Q: The target is a cupin 2 conserved barrel domain-containing protein from Xanthomonadaceae.

Target sequence: MTRFQLLAICLTATLATNAFAQDMAATAGDKARVVLDNARVRVIELNMPPGSSTGVHSHGDNLVVFLTGGSAVQTMADGTTKTIERKPGEVSWSDPVTHDTKNTGKSATRTLVIELKDAAP

Starting nanobody, numbered sequentially along the chain: DVQLQASGGGSVQAGGSLRLSCVASQNIRSLIMMGWYRQVPGSQRERVALITITQIEYAGSVEGRFTISRDNAKNSIYLQMNNLKPEDSAVYYCRASDLRSYWGQGTQVTVSS

In silico complex, binder last:
């Protein structure tokens, strides 16, 4: 008895998920809270326990306001890593990027991610 | 809209120095960020240096050799490029943002062995 072709159903299911996998509001789960969303910007508060990660996500141009200081490692799409150290009150500019950010510090971090909706690249 | 004019490119031997300038058409104190980017044909444009009110960052490949600075009175930023290497050869672009992105024309930097 040959197996019927359920493989076509599995192939179609993979097409539906890719856009949500890259949105940090989705990939970071309960760690992310949208606190403002208007025509110009979306503001996401991230609360990251020690050792937690955002999941792989993409941003356009964005600012990060560090409400707490912290240590993190960012893993880029090509597998390279970048170590981040920030003090409370710092504001960072980020170009468009696809990465995963892990809190490597001993304390939870709190940041605001301000996504610019008018970014070009 | 902000217009940006980049200048100071040229040809130098490896180990040499160049200073790029970028003049904005309006008060740069109102800009969230300014920066220098470079592009080699066939590659994506990459950020070389960034300056904001609270942040200066460099690409790892230029750190220790390049210095970004700003002069609010002249509405300008600069890139001092020391100890230049052939791999620094590219078209360099100035960028600014006030929630919209503005780009200058490129200026060619060529570093020969």
């Amino acid at each position: 008895m040959t197996r019927f072709q359920l493989l076509a159903i599995c192939l179609t299911a993979t097409l539906a998920t890719n856009a949500f996998a890259q949105d940090m509001a989705a990939t970071a789960g309960d760690k992310a809270r949208v606190v403002l969303d208007n025509a110009r910007v979306r503001v996401i508060e991230l609360n990251m326990p020690p050792g937690s990660s955002t999941g792989v996500h993409s941003h356009g141009d964005n600012l990060v306001v560090f409400l707490t200081g912290g240590s993190a490692v960012q893993t880029m799409a090509d597998g390279t890593t970048k170590t981040i150290e920030r003090k409370p009150g710092e504001v960072s500019w980020s170009d468009p990027v696809t990465h995963d950010t892990k809190n490597t510090g001993k304390s939870a971090t709190r940041t605001l991610v301000i996504e610019l909706k008018d970014a070009a690249p | 809209d902000v217009q940006l004019q980049a200048s100071g490119g040229g040809s130098v031997q490896a180990g040499g120095s160049l200073r790029l300038s970028c003049v904005a058409s309006q008060n740069i104190r109102s800009l969230i960020m300014m920066g220098w980017y470079r592009q080699v044909p066939g590659s994506q444009r990459e950020r070389v240096a960034l300056i904001t009110i609270t942040q200066i960052e460099y690409a790892g490949s230029v750190e220790g050799r390049f210095t970004i600075s700003r002069d609010n009175a002249k509405n300008s930023i600069y890139l001092q490029m020391n100890n230049l290497k052939p791999e620094d050869s590219a078209v360099y672009y100035c960028r600014a943002s006030d929630l919209r992105s503005y780009w200058g024309q490129g200026t060619q930097v060529t570093v020969s062995s």

A: Every structure and binding effect discussed here is computed, not measured.

Q: The first round changes the nanobody's S to L at position 97, in CDR3, where the serine rests against the target's W93. What happens?

A: The mutation is predicted to destabilize the complex severely, and the starting design remains the parent, the one each round builds on and is compared with. No reliable binding arrangement emerges. Leucine often suits an aromatic neighbor, but its shape may fit poorly here.

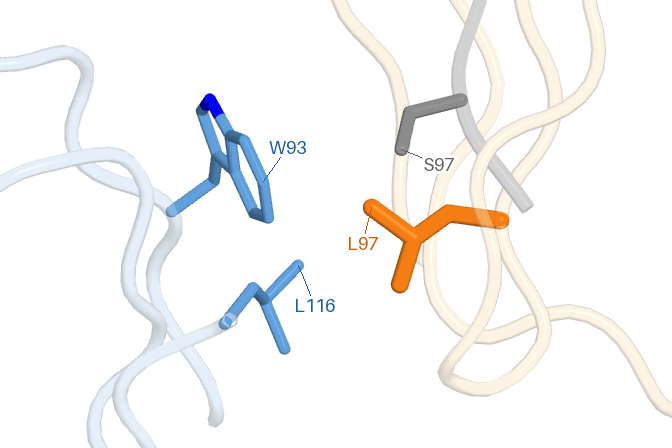
S97L near the target's W93 and L116, with the old side chain in gray, the new one in orange and target residues in blue. Throughout, dashed lines are the polar contacts of just the one model drawn; the discussion ignores those that don't recur across predictions.

Q: What about S to T at position 97 with L to K at position 99? These CDR3 residues touch the target's W93 and L116, respectively.

A: Strong destabilization is predicted, so neither is kept. The nanobody's placement becomes uncertain. Putting a charged lysine at a hydrophobic contact could be costly, but its effect cannot be separated from the threonine's.

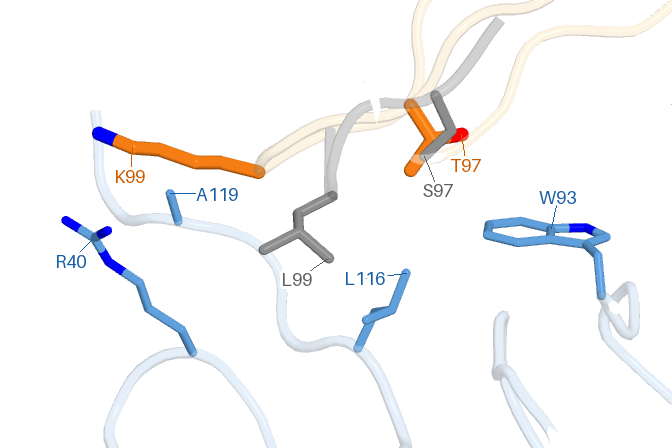
S97T and L99K with the target's R40, W93, L116 and A119.

Q: Next are I to F at position 32 and S to N at position 101. I32, in CDR1, lies against the target's L63 and W93, while S101, in CDR3, has no lasting contact.

A: Predicted stability is essentially unchanged, and the parent stays. F32 keeps L63 and trades W93 for L116, while N101 only grazes the target's D61, D118 and A119. Exchanging one hydrophobic contact for another may be an even trade.

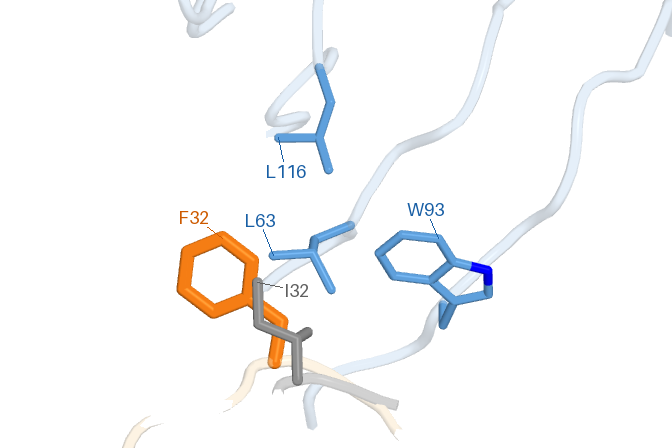
I32F beside the target's L63, W93 and L116.

Q: How does T to S at position 54 fare alongside S to L at position 97? T54, in CDR2, hydrogen-bonds to the backbone of the target's V91, and S97 touches W93.

A: Together they are predicted to destabilize the complex greatly, and both are dropped. There is no dependable structure to inspect. The leucine did the same alone, so this says little about serine at 54.

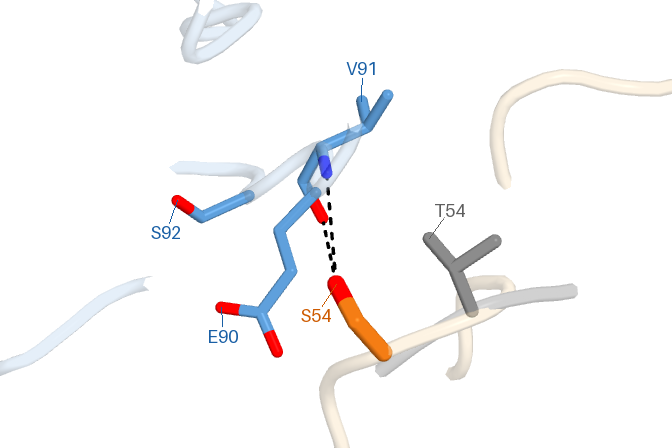
T54S with the target's E90, V91 and S92.

Q: This round has Q to N at position 55 and D to N at position 98. Q55, in CDR2, touches the target's S92 and hydrogen-bonds to the W93 backbone. D98, in CDR3, has no consistent partner.

A: The pair is predicted to stabilize the complex, and both enter the parent. N55 sits against the target's E90 and hydrogen-bonds to it and to the V91 backbone. The nanobody's T52 also gains a bond to that backbone, while N98 just brushes L116. The shorter amide may let CDR2 fit the target's strand more closely, though removing the charge at 98 could also contribute.

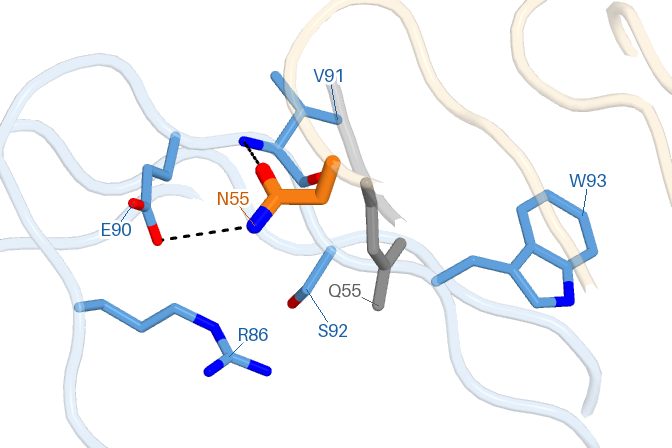
Q55N with the target's R86, E90, V91, S92 and W93.

Q: E57, in CDR2, forms a salt bridge with the target's R86. What follows from E to R at position 57?

A: The prediction is a heavily destabilized complex, so glutamate stays. The nanobody no longer has a well-defined position. Reversing the charge probably replaces attraction to R86 with repulsion.

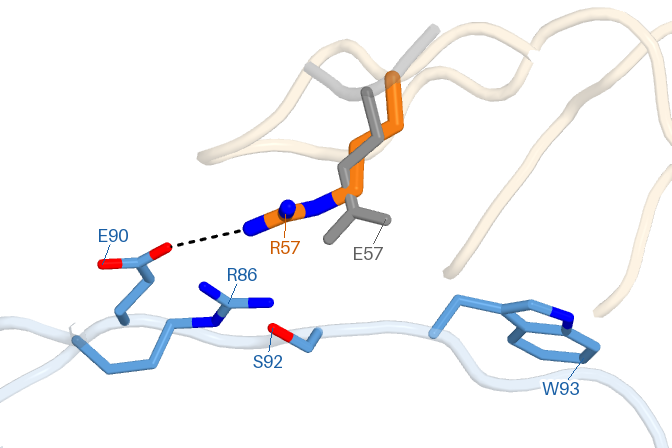
E57R with the target's R86, E90, S92 and W93.

Q: And M to A at position 33 with E to Q at position 57? M33, in CDR1, leans on the target's W93, and E57 pairs with R86.

A: These are predicted to destabilize the complex sharply and are set aside. No trustworthy arrangement is found. Alanine removes most of a hydrophobic side chain and glutamine removes the salt bridge's negative charge, so either or both could be responsible.

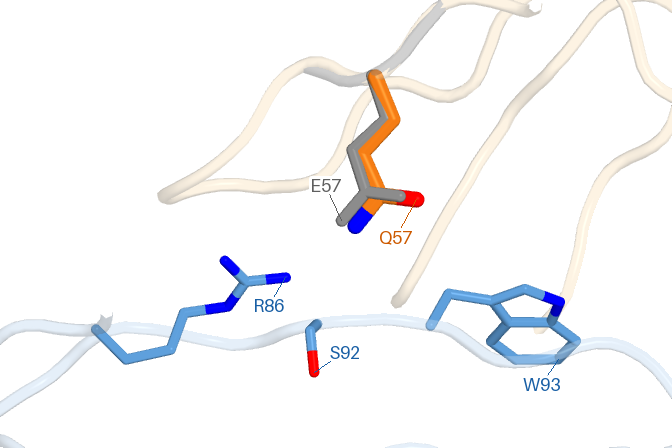
E57Q, overlaid on the earlier design's pose, with the target's R86, S92 and W93.

Q: What does S to V at position 97 do, where the serine touches the target's W93?

A: Valine is predicted to stabilize the complex and joins the parent. It keeps the W93 contact. The nanobody's framework residue R47 gains a hydrogen bond to the W93 backbone, though it also approaches the target's like-charged K82, and I32 loses touch with W93. Valine plausibly offers the ring a compact nonpolar surface, fitting where the longer leucine does not.

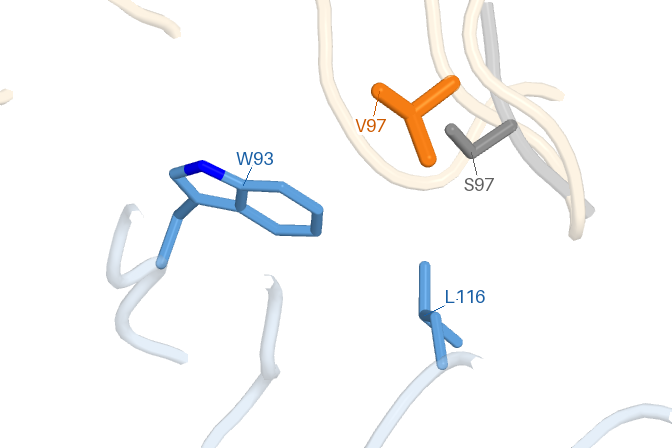
S97V beside the target's W93 and L116.

Q: Now take N to Y at position 55. The asparagine lies against the target's E90 and hydrogen-bonds to the V91 backbone.

A: This is predicted to destabilize the complex, so N55 remains. Tyrosine touches S92 and bonds to the W93 backbone, as the original glutamine did. The nanobody's T52 loses its contact and bond with V91, and R47 loses its bond to the W93 backbone. Larger residues at 55 seem to keep T52 from settling against the strand.

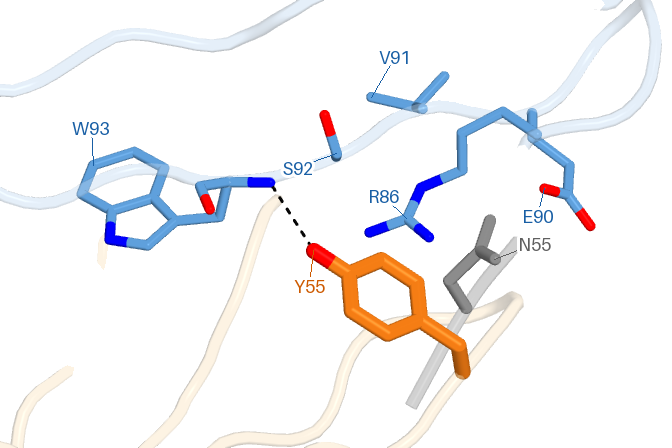
N55Y with the target's R86, E90, V91, S92 and W93.

Q: Its neighbor T54 also touches the target's E90 and bonds to the V91 backbone. What comes of T to W at position 54?

A: A less stable complex is predicted, and threonine is retained. W54 touches V91 without the hydrogen bond. Again T52 loses its hold on V91, and R47 its bond to the W93 backbone. Contacts gained by the nanobody's I32 with W93 and R47 with D95 apparently do not compensate. The bulky ring likely disturbs the hydrogen bonding along this strand.

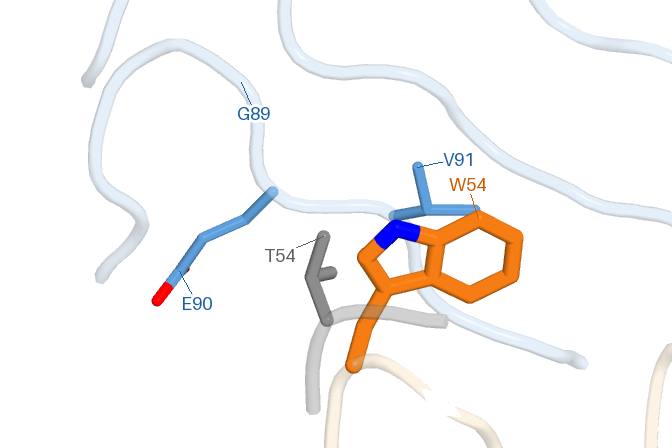
T54W with the target's G89, E90 and V91.

Q: L50, in CDR2, rests on the target's W93. How about L to W at position 50?

A: The mutation is predicted to stabilize the complex and is carried forward. W50 still meets W93. The nanobody's R47 now presses against W93 and D95 and is clear of K82, while T52 gains contact with S92. A broad aromatic side chain probably covers the target's tryptophan better, and easing the repulsion from K82 may help.

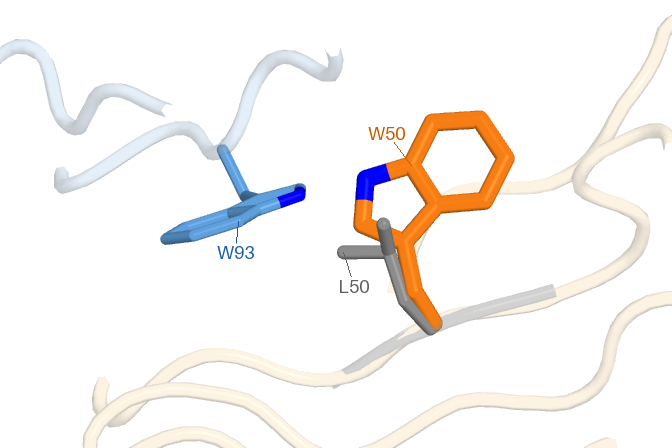
L50W beside the target's W93.

Q: What about S to A at position 101, where the serine has no persistent contact with the target?

A: It is predicted to destabilize the complex substantially, so the parent is unchanged. A101 only skims the target's D61, and the nanobody's W50 loses its contact with W93. The local contacts do not explain so large an effect. An influence on the shape of CDR3 is possible, although asparagine seemed tolerated here in an earlier pair.

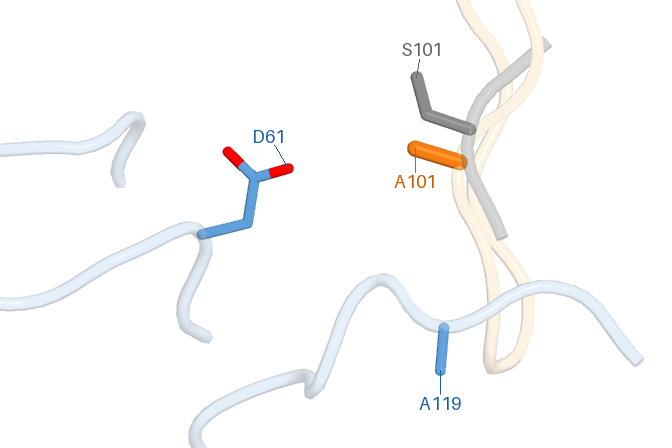
S101A with the target's D61 and A119.

Q: R95, in the nanobody's CDR3, forms salt bridges with the target's D61 and D95. What happens with R to S at position 95?

A: A large loss of stability is predicted, and arginine stays. The variant cannot be placed reliably on the target. Serine has neither the charge nor the reach to bridge those aspartates, which suggests that this pairing anchors the nanobody.

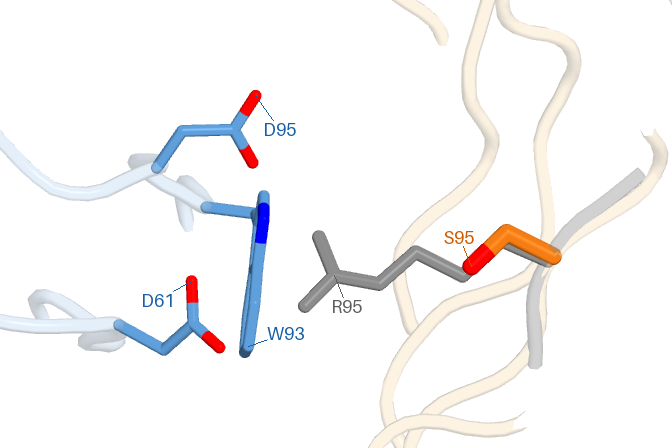
R95S, overlaid on the earlier design's pose, with the target's D61, W93 and D95.

Q: Consider V to Q at position 97, where the valine sits against the target's W93.

A: Glutamine is predicted to destabilize the complex, leaving V97 in place. Q97 touches both W93 and L116, and the nanobody's I32 regains W93, but R47 stops resting against that residue. A polar amide is probably a poorer match for these hydrophobic neighbors, despite reaching further.

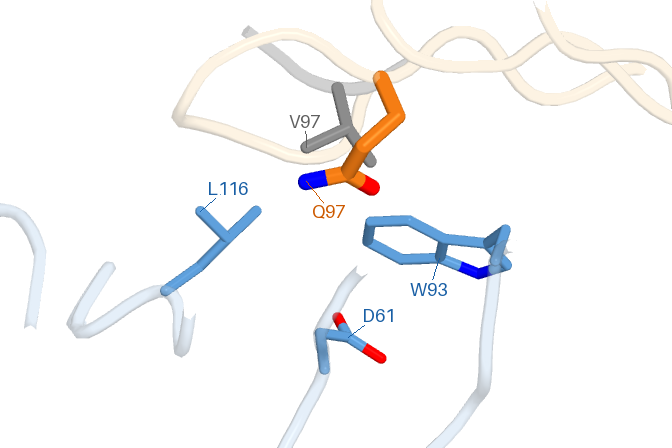
V97Q with the target's D61, W93 and L116.

Q: R100, in CDR3, makes no regular contact with the target. What is the effect of R to V at position 100?

A: Predicted stability stays about the same, and the mutation is not adopted. V100 meets the target's A119, while the nanobody's N55 loses its hydrogen bond to E90. These changes may offset each other, or neither may matter much.

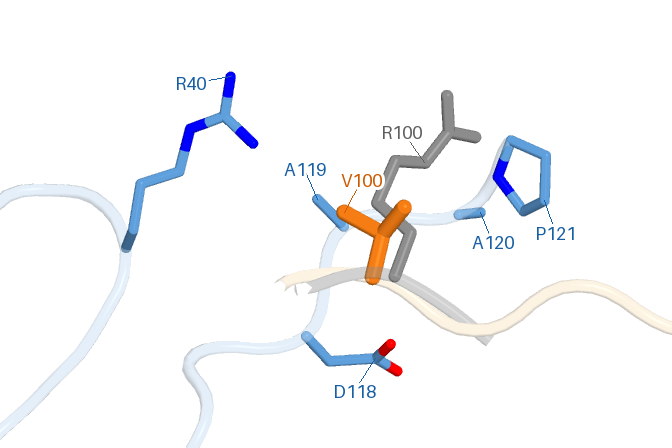
R100V with the target's R40, D118, A119, A120 and P121.

Q: What about T to S at position 54 with S to L at position 101? T54 touches the target's E90 and bonds to the V91 backbone, while S101 has no fixed partner.

A: The combination is predicted to destabilize the complex severely and is discarded. No convincing binding geometry appears. Serine keeps threonine's hydroxyl but lacks its methyl group, which might matter. However, alanine at 101 was costly alone, so the leucine could equally be the cause.

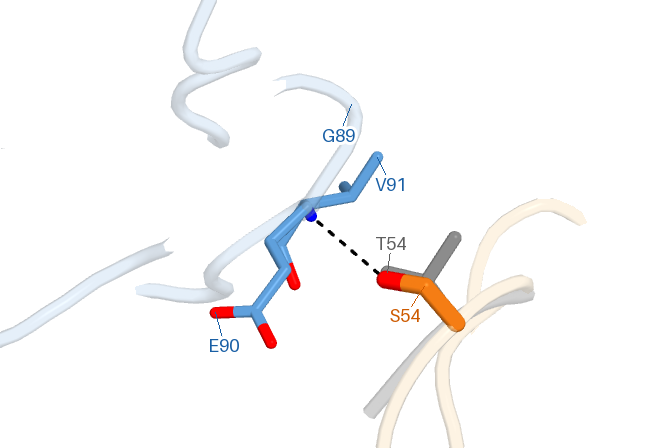
T54S beside the target's G89, E90 and V91.

Q: Which design comes out best overall?

A: The one carrying L to W at position 50, Q to N at 55, S to V at 97 and D to N at 98. It is predicted to form a far more stable complex than the starting design, with a confidently modelled interface.

Its sequence is: DVQLQASGGGSVQAGGSLRLSCVASQNIRSLIMMGWYRQVPGSQRERVAWITITNIEYAGSVEGRFTISRDNAKNSIYLQMNNLKPEDSAVYYCRAVNLRSYWGQGTQVTVSS

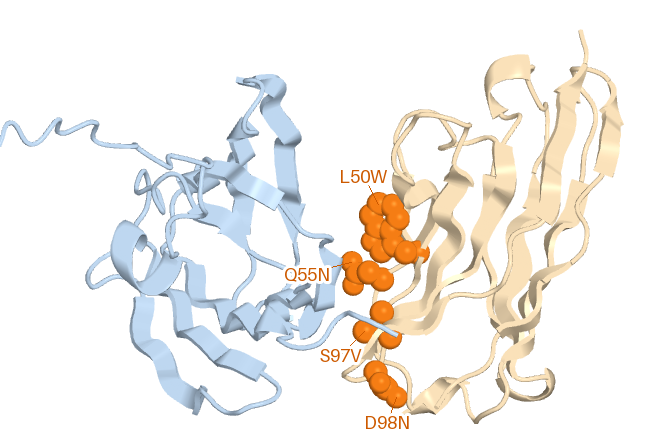
The whole final complex, with the target in pale blue, the nanobody in pale orange and the side chains that differ from the start as orange spheres.

Q: What does this target want from a binder?

A: The predictions favor hydrophobic cover for the target's W93, supplied by the nanobody's M33, a large aromatic at 50 and a compact valine at 97. Nearby, I32 contacts the target's L63.

Along the target's strand from E90 to S92, they favor small polar side chains, with the nanobody's T52, T54 and N55 hydrogen-bonding to the V91 backbone.

They also favor complementary charges: the nanobody's R95 against the target's D61 and D95, and E57 against R86. The framework's R47 adds a salt bridge to the target's D95, and Y37 a hydrogen bond.

They disfavor bulky aromatics at 54 or 55, leucine or glutamine at 97, a positive charge at 57 and loss of the arginine at 95. Position 100 appears more forgiving, but replacing S101 calls for caution, even though it makes no steady contact with the target.